# Mutating a nanobody against a RinA family activator

The target was a RinA family phage transcriptional activator from Trichococcus.

Target sequence: MKNYTRDYLKGVLREYPSLEKEIHKRRESILNPDSMRVDENTGGIRGSEVGRPTEAVAVKIMDDEGINNLLMHKNAIEITLSQFNKDVQNVVKLRYFEQLCQADVSEQLGLTVAAIRVSENAFLNRLARKLKLMG

Starting nanobody, numbered sequentially along the chain: EVQLVESGGGLVQAGGSLGLSCSASGLNVLVSESGWYRQAPGKQREFVARISRVDTTKYADTVKGRFTISRDNAKNTVYLQMNSLKPEDTAVYYCSSRTLSGLEYWGQGTLVTVSS

A model of the two together, with the target as the first chain:
């Protein structure tokens, strides 16, 4: 794997903790647009839709390309995590989600720094394949 | 939408055992910190047990050695095994999960009654 691909994937992992917040923020923007003159109509045609504005909004959320891209990255990381044993999972969580240095992770997990590097490389290689298959 | 749903509460005799489950949807317990809290009638909610994202556990002194928190990431579920139950363990038990972004979610609670 090329160094710039590795650096890119490390960046993706470091941003993982913010993906949930960004998805939530994007959904809130759709639910509550900044326009204060937003029509109070249901967006529906018939009176039976008056009590169901969430259905039309739910479809808009499901179709949002920005949300779908964030979900794709979030899901790829989580699926890749589930494919590894607990030691690799905990290395990734501490190294990238909590951004601890390898020495601190070594102390916390009782693993050598060499074992941590092997775990990180194995995960990054699998994540690279998962993202290529998804994109 | 995130939901935490507790189950397994009920009536049990002192000295008995009971297992609680917390089933999650809309969040992934694999990457969350989860815990159990309880509230007895007329008392404030108190900490019972917590499991970190890397499976480090912590317990209240009053339950240490009797209660065990665990999680099953494949089932997206957090458990509380309660052994050697005492009448003072009677309470509504709440599941809690905190995501990496810091958002904290709570279940509706499940009642545990320990009779003498």
């Amino acid at each position: 794997m090329k160094n710039y691909t590795r650096d890119y994937l490390k960046g993706v992992l470091r941003e993982y903790p913010s993906l949930e917040k960004e998805i939530h923020k994007r959904r809130e923007s759709i639910l509550n647009p900044d326009s204060m003159r937003v029509d109070e109509n249901t967006g529906g045609i018939r009176g039976s839709e008056v009590g169901r504005p969430t259905e039309a909004v739910a479809v808009k959320i499901m179709d949002d390309e920005g949300i779908n891209n964030l979900l794709m990255h979030k899901n790829a990381i989580e699926i890749t995590l589930s494919q590894f044993n607990k030691d690799v999972q905990n290395v990734v969580k501490l190294r990238y989600f909590e951004q601890l240095c390898q020495a601190d992770v070594s102390e916390q997990l009782g693993l050598t720094v060499a074992a941590i590097r092997v775990s990180e490389n194995a995960f990054l290689n699998r994540l690279a394949r998962k993202l290529k298959l998804m994109g | 939408e995130v939901q935490l749903v507790e189950s397994g509460g009920g009536l049990v005799q002192a000295g008995g055992s009971l297992g609680l489950s917390c089933s999650a949807s809309g969040l992934n317990v694999l990457v969350s910190e989860s815990g159990w809290y309880r509230q007895a009638p007329g008392k404030q909610r108190e900490f019972v047990a917590r499991i970190s994202r890397v499976d480090t556990t912590k317990y209240a002194d009053t339950v240490k050695g009797r209660f065990t928190i665990s999680r099953d990431n494949a089932k997206n579920t957090v458990y509380l095994q309660m052994n050697s139950l005492k009448p003072e363990d009677t309470a509504v038990y709440y599941c809690s999960s905190r995501t990496l972004s810091g958002l904290e979610y709570w279940g509706q609670g499940t009642l545990v009654t320990v009779s003498s």

Every structure and binding outcome described here was predicted by computation, and none was measured.

Trial 1. The binder received Arg98→Glu + Leu100→Ala in CDR3. Arg98 had no lasting target contact, while Leu100 rested against target Tyr16, Pro17 and Phe97. Within the binder, the double change decreased predicted affinity and was dropped. The nanobody docked differently: Glu98 formed salt bridges with target Arg6, Lys10 and Arg95 but lay near the like-charged Glu120, and the Ala100 backbone hydrogen-bonded to target Arg6. The new pairings apparently did not make up for the original interface.

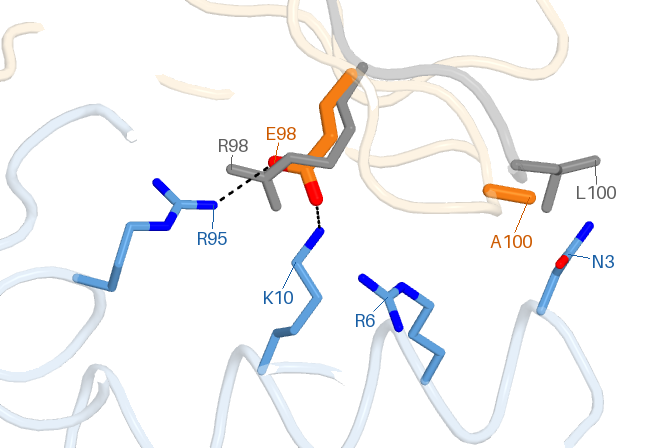
Arg98→Glu + Leu100→Ala near target Arg6, Lys10 and Arg95, with the old binder laid onto the new pose, old side chains in gray, new ones in orange and target residues in blue. Dashes in these pictures mark polar contacts in a single prediction; a bond that most other predictions lack is treated as absent in the text.

Trial 2. Asp55→Lys reversed the charge of a CDR2 residue that formed a salt bridge with target Lys86. As I read the prediction, this was a large loss for binding. No reliable docking emerged, plausibly because an attraction had become a repulsion between two lysines.

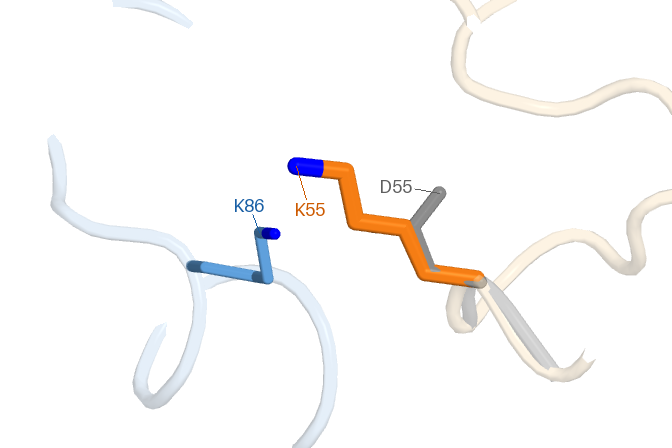
Asp55→Lys beside target Lys86, with the variant laid onto the earlier pose.

Trial 3. Leu30→Lys + Asp55→Thr altered CDR1 and CDR2. Leu30 had leaned on target Leu81 and hydrogen-bonded through its backbone to target Lys93, while Asp55 had paired with target Lys86. With both mutations, the binder was predicted to rank far below the running best. Its placement became uncertain. Putting a charge into a hydrophobic contact, removing the salt bridge, or both could have been responsible.

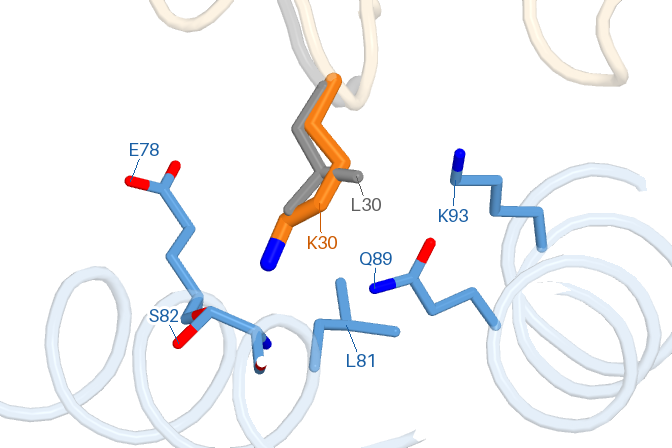
Leu30→Lys near target Glu78, Leu81 and Lys93, with the variant laid onto the earlier pose.

Trial 4. Leu30→Pro + Val31→Leu replaced CDR1 neighbours, the first touching target Leu81 and Lys93, the second target Tyr16. Status of the pair: predicted affinity greatly diminished versus the running best, still the starting design. The complex had no dependable arrangement. Proline may have distorted the loop, or leucine may have crowded the space that valine had filled.

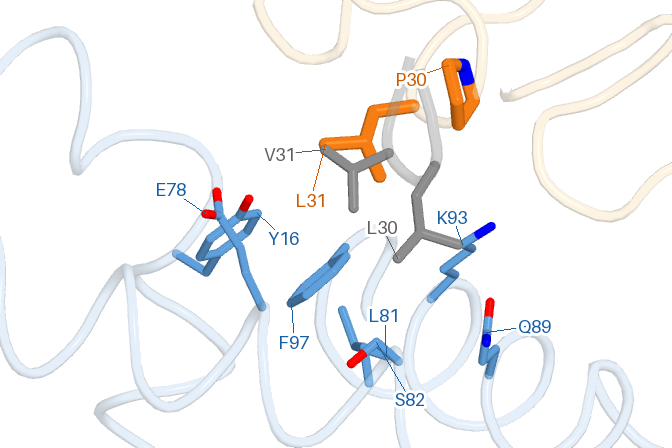
Leu30→Pro + Val31→Leu near target Tyr16, Leu81 and Lys93.

Trial 5. Val54→Ile enlarged a CDR2 side chain nestled among target Asn90, Lys93 and Leu94. Through this mutation the binder's predicted affinity rose, and the variant became the running best. Ile54 touched the same residues. Isoleucine keeps valine's branch near the backbone and adds one carbon, which probably filled the site more snugly.

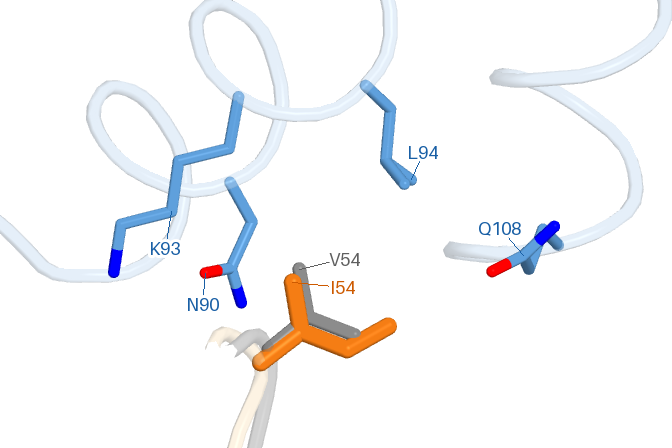
Val54→Ile among target Asn90, Lys93, Leu94 and Gln108.

Trial 6. Thr99→Asp replaced a CDR3 residue that lay against target Glu20 and hydrogen-bonded to it. The change decreased the binder's computed affinity. Asp99 put a negative charge beside that glutamate, which also lost its hydrogen bonds from binder Ser101 and Tyr105 and its contact with binder Leu103. Repulsion at one position seemed to unsettle the surrounding loop.

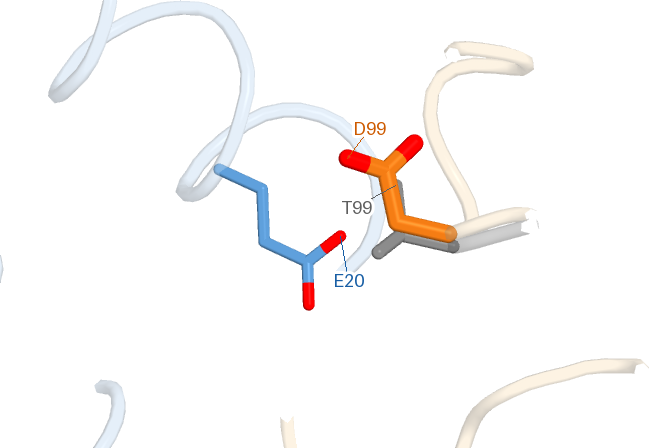
Thr99→Asp beside target Glu20.

Trial 7. Leu103→Ile moved the branch point of a CDR3 side chain that touched target Glu20. To my eye, the prediction made this a non-event for binding, and leucine stayed. Ile103 rested on target His24 instead, perhaps trading one contact for another of similar worth.

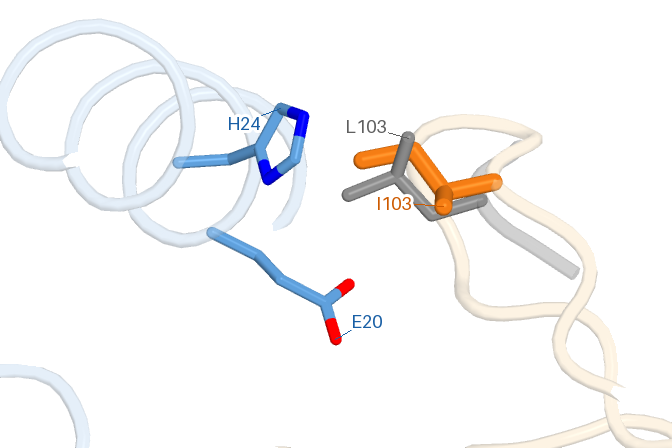
Leu103→Ile near target Glu20 and His24.

Trial 8. Asn28→Asp changed a CDR1 amide that sat against target Glu78 and hydrogen-bonded to it. With this mutation, the binder was expected to rank far below the running best. It could not be placed with confidence. Aspartate has nearly the shape of asparagine, so the likely trouble was replacing a hydrogen-bond donor with a negative charge facing glutamate.

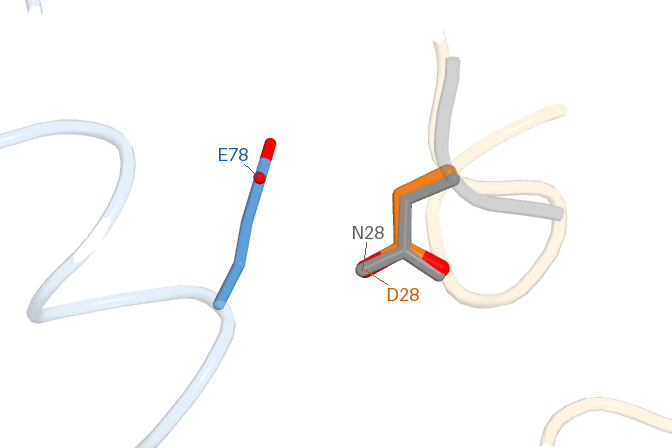
Asn28→Asp beside target Glu78.

Trial 9. Ile54→Thr revisited the binder position that contacted target Asn90, Lys93 and Leu94. Status of the mutation: modelled affinity diminished versus the running best. Thr54 still met target Asn90 and Leu94 but no longer reached Lys93. Being shorter and more polar, threonine probably made a poorer partner for the hydrocarbon stem of that lysine.

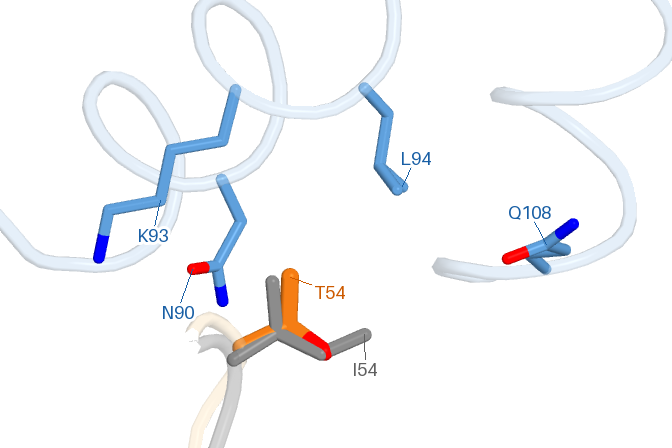
Ile54→Thr among target Asn90, Lys93, Leu94 and Gln108.

Trial 10. Glu33→Arg reversed the charge of a CDR1 residue with no consistent partner on the target. The binder was modified at this site alone, and its predicted affinity fell. Arg33 found no consistent partner either, so the contacts did not explain the result.

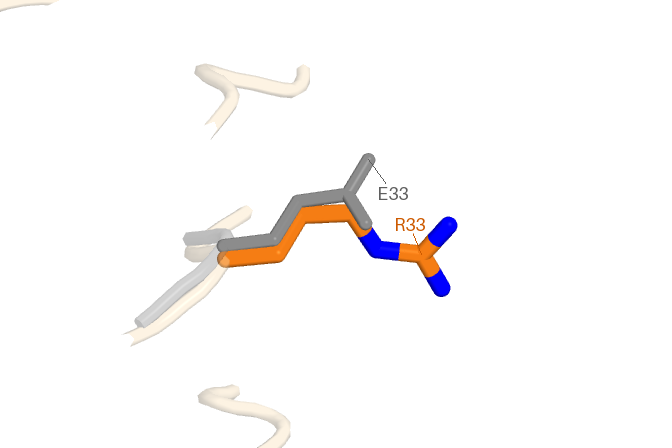
Glu33→Arg, with no target residue close enough to be drawn.

Trial 11. Next came binder Asn28→Arg + Ser101→Gly. Asn28 had hydrogen-bonded to target Glu78. Ser101, in CDR3, had hydrogen-bonded to target Glu20, lain against Lys21, and bonded through its backbone to target Pro17 and Lys21. Together the changes decreased the binder's expected affinity. Arg28 formed a salt bridge with target Glu78, while Gly101 kept only the backbone bonds. Losing serine's side chain may have outweighed the new bridge, though arginine's bulk could also have carried a cost.

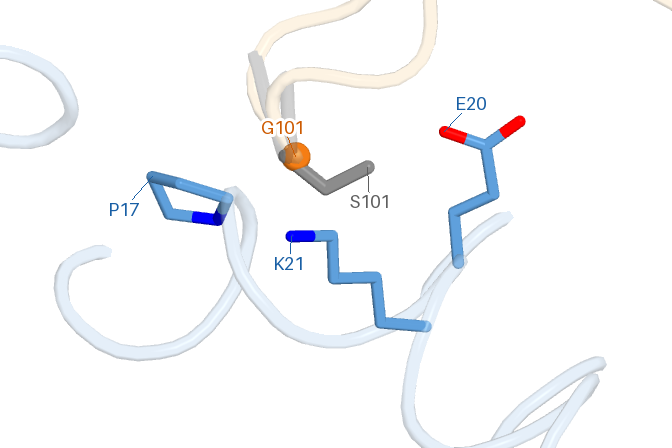
Ser101→Gly near target Pro17, Glu20 and Lys21.

Trial 12. Ile54→Lys exchanged the binder side chain lying among target Asn90, Lys93 and Leu94 for a longer, charged one. The way I saw it, this was a large predicted loss for binding. No trustworthy docking resulted. A positive charge presumably suited neither the hydrophobic Leu94 nor the positive Lys93 of the target.

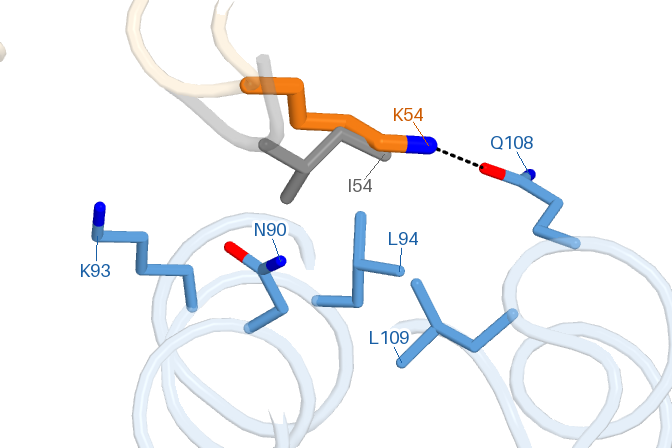
Ile54→Lys near target Asn90, Lys93, Leu94 and Leu109.

Trial 13. Asn28→Tyr put an aromatic ring where the binder's amide had hydrogen-bonded to target Glu78. With it, the binder ranked far below the running best in predicted binding. Tyr28 lay against that glutamate and bonded to its backbone, while binder Leu30 left target Ser82 and pressed on Gln89 and Lys93. The ring may have displaced CDR1, although the contacts hardly explained so large a drop.

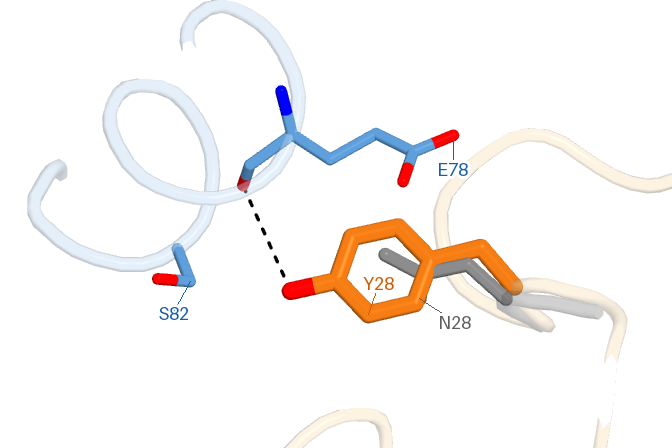
Asn28→Tyr near target Glu78 and Ser82.

Trial 14. Val31→Tyr enlarged the CDR1 residue resting on target Tyr16. Status of this change: computed affinity sharply diminished versus the running best. The binding arrangement was left unresolved. Limited room at position 31 would account for this, and would also fit the earlier variant carrying leucine there.

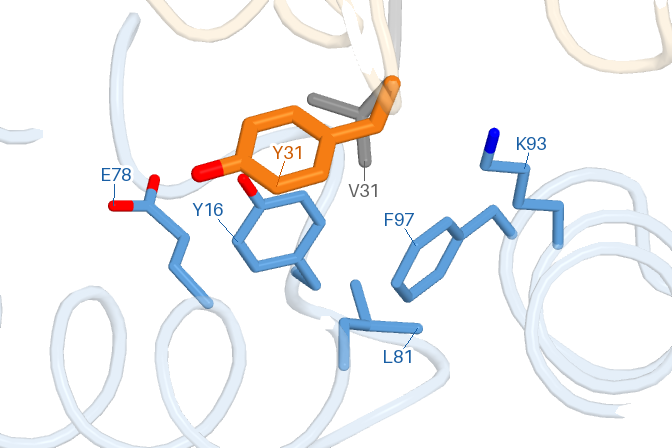
Val31→Tyr near target Tyr16, Glu78, Leu81 and Phe97.

Trial 15. Arg53→Ile changed a CDR2 residue whose backbone hydrogen-bonded to target Lys93. Through this mutation the binder's modelled affinity rose, and Ile53 joined Ile54 in the running best. The backbone bond survived, and the new side chain also lay against that lysine. The added packing probably helped, as may the removal of a positive charge from its neighbourhood.

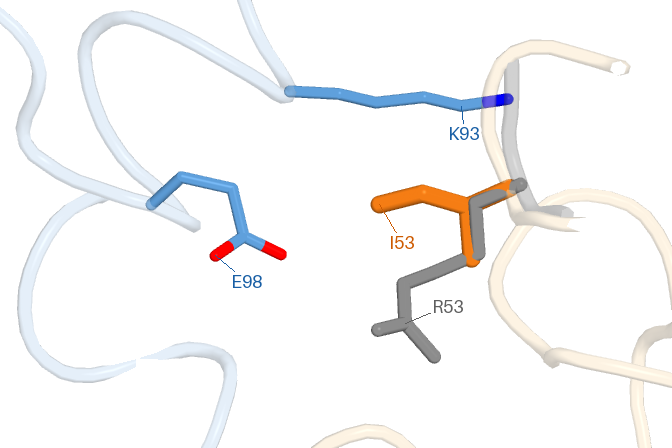
Arg53→Ile near target Lys93 and Glu98.

Trial 16. Asp55→Asn + Leu100→Phe altered the binder's salt bridge to target Lys86 and its contact with target Tyr16, Pro17 and Phe97. The combination decreased predicted affinity and was set aside. Asn55 only grazed target Lys86. Phe100 touched target Pro17, Lys93, Phe97 and Glu98 but not Tyr16, and binder Ile54 lost contact with target Lys93. Either the missing charge or the rearranged packing could have been the cause.

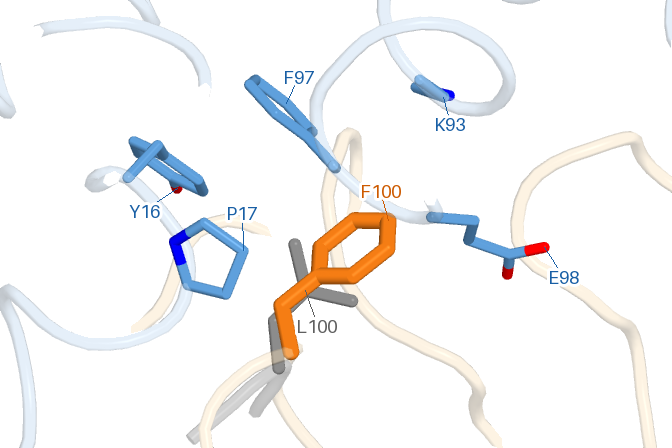
Leu100→Phe among target Tyr16, Pro17, Lys93, Phe97 and Glu98.

Trial 17. Val29→Ile + Leu103→Phe changed a CDR1 residue without lasting target contact and a CDR3 residue that by now touched target Glu20 and His24. On my reading, the pair was a predicted gain for binding, and both were kept. Ile29 likewise had no regular partner, while Phe103 spanned target Glu20, Lys21 and His24. Binder Ser101 gained hydrogen bonds to the backbones of target Pro17 and Lys21, though binder Asn28 stopped packing against target Glu78. The broader ring plausibly covered the helix better, but neither mutation was tested alone.

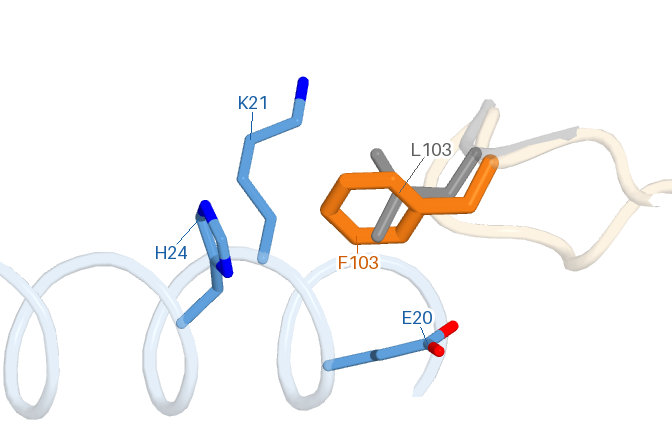
Leu103→Phe beside target Glu20, Lys21 and His24.

The best design overall carried Val29→Ile + Arg53→Ile + Val54→Ile + Leu103→Phe. It was predicted to bind far better than the starting nanobody, with a confidently modelled interface.

Final sequence: EVQLVESGGGLVQAGGSLGLSCSASGLNILVSESGWYRQAPGKQREFVARISIIDTTKYADTVKGRFTISRDNAKNTVYLQMNSLKPEDTAVYYCSSRTLSGFEYWGQGTLVTVSS

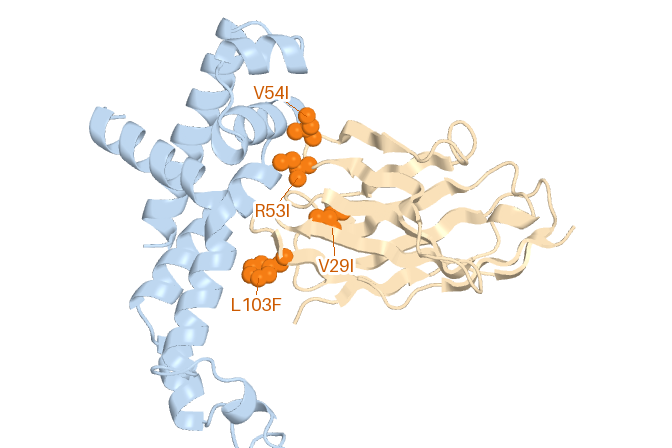
The whole final complex, with the target in pale blue, the binder in pale orange and side chains that differ from the start as orange spheres.

The predictions favored a binder that laid well-sized hydrophobic side chains against the target's helices while respecting nearby charges. In CDR2, that meant isoleucine at position 53 against target Lys93, isoleucine at 54 among target Asn90, Lys93 and Leu94, and a negative Asp55 opposite target Lys86. In CDR1, they favored a small neutral amide at 28 for target Glu78, leucine at 30 on target Leu81, and compact valine at 31 on target Tyr16. In CDR3, the preferred design kept leucine at 100 on target Tyr16, Pro17 and Phe97, with small hydroxyl side chains at 99 and 101 near target Glu20. Phenylalanine at 103, favored together with Ile29, covered target Glu20, Lys21 and His24.

The predictions argued against aspartate at binder positions 28 and 99, which faced target glutamates, against positive charge at 33 and at 53 through 55, and against polar threonine at 54 or bulky tyrosine at 28 or 31.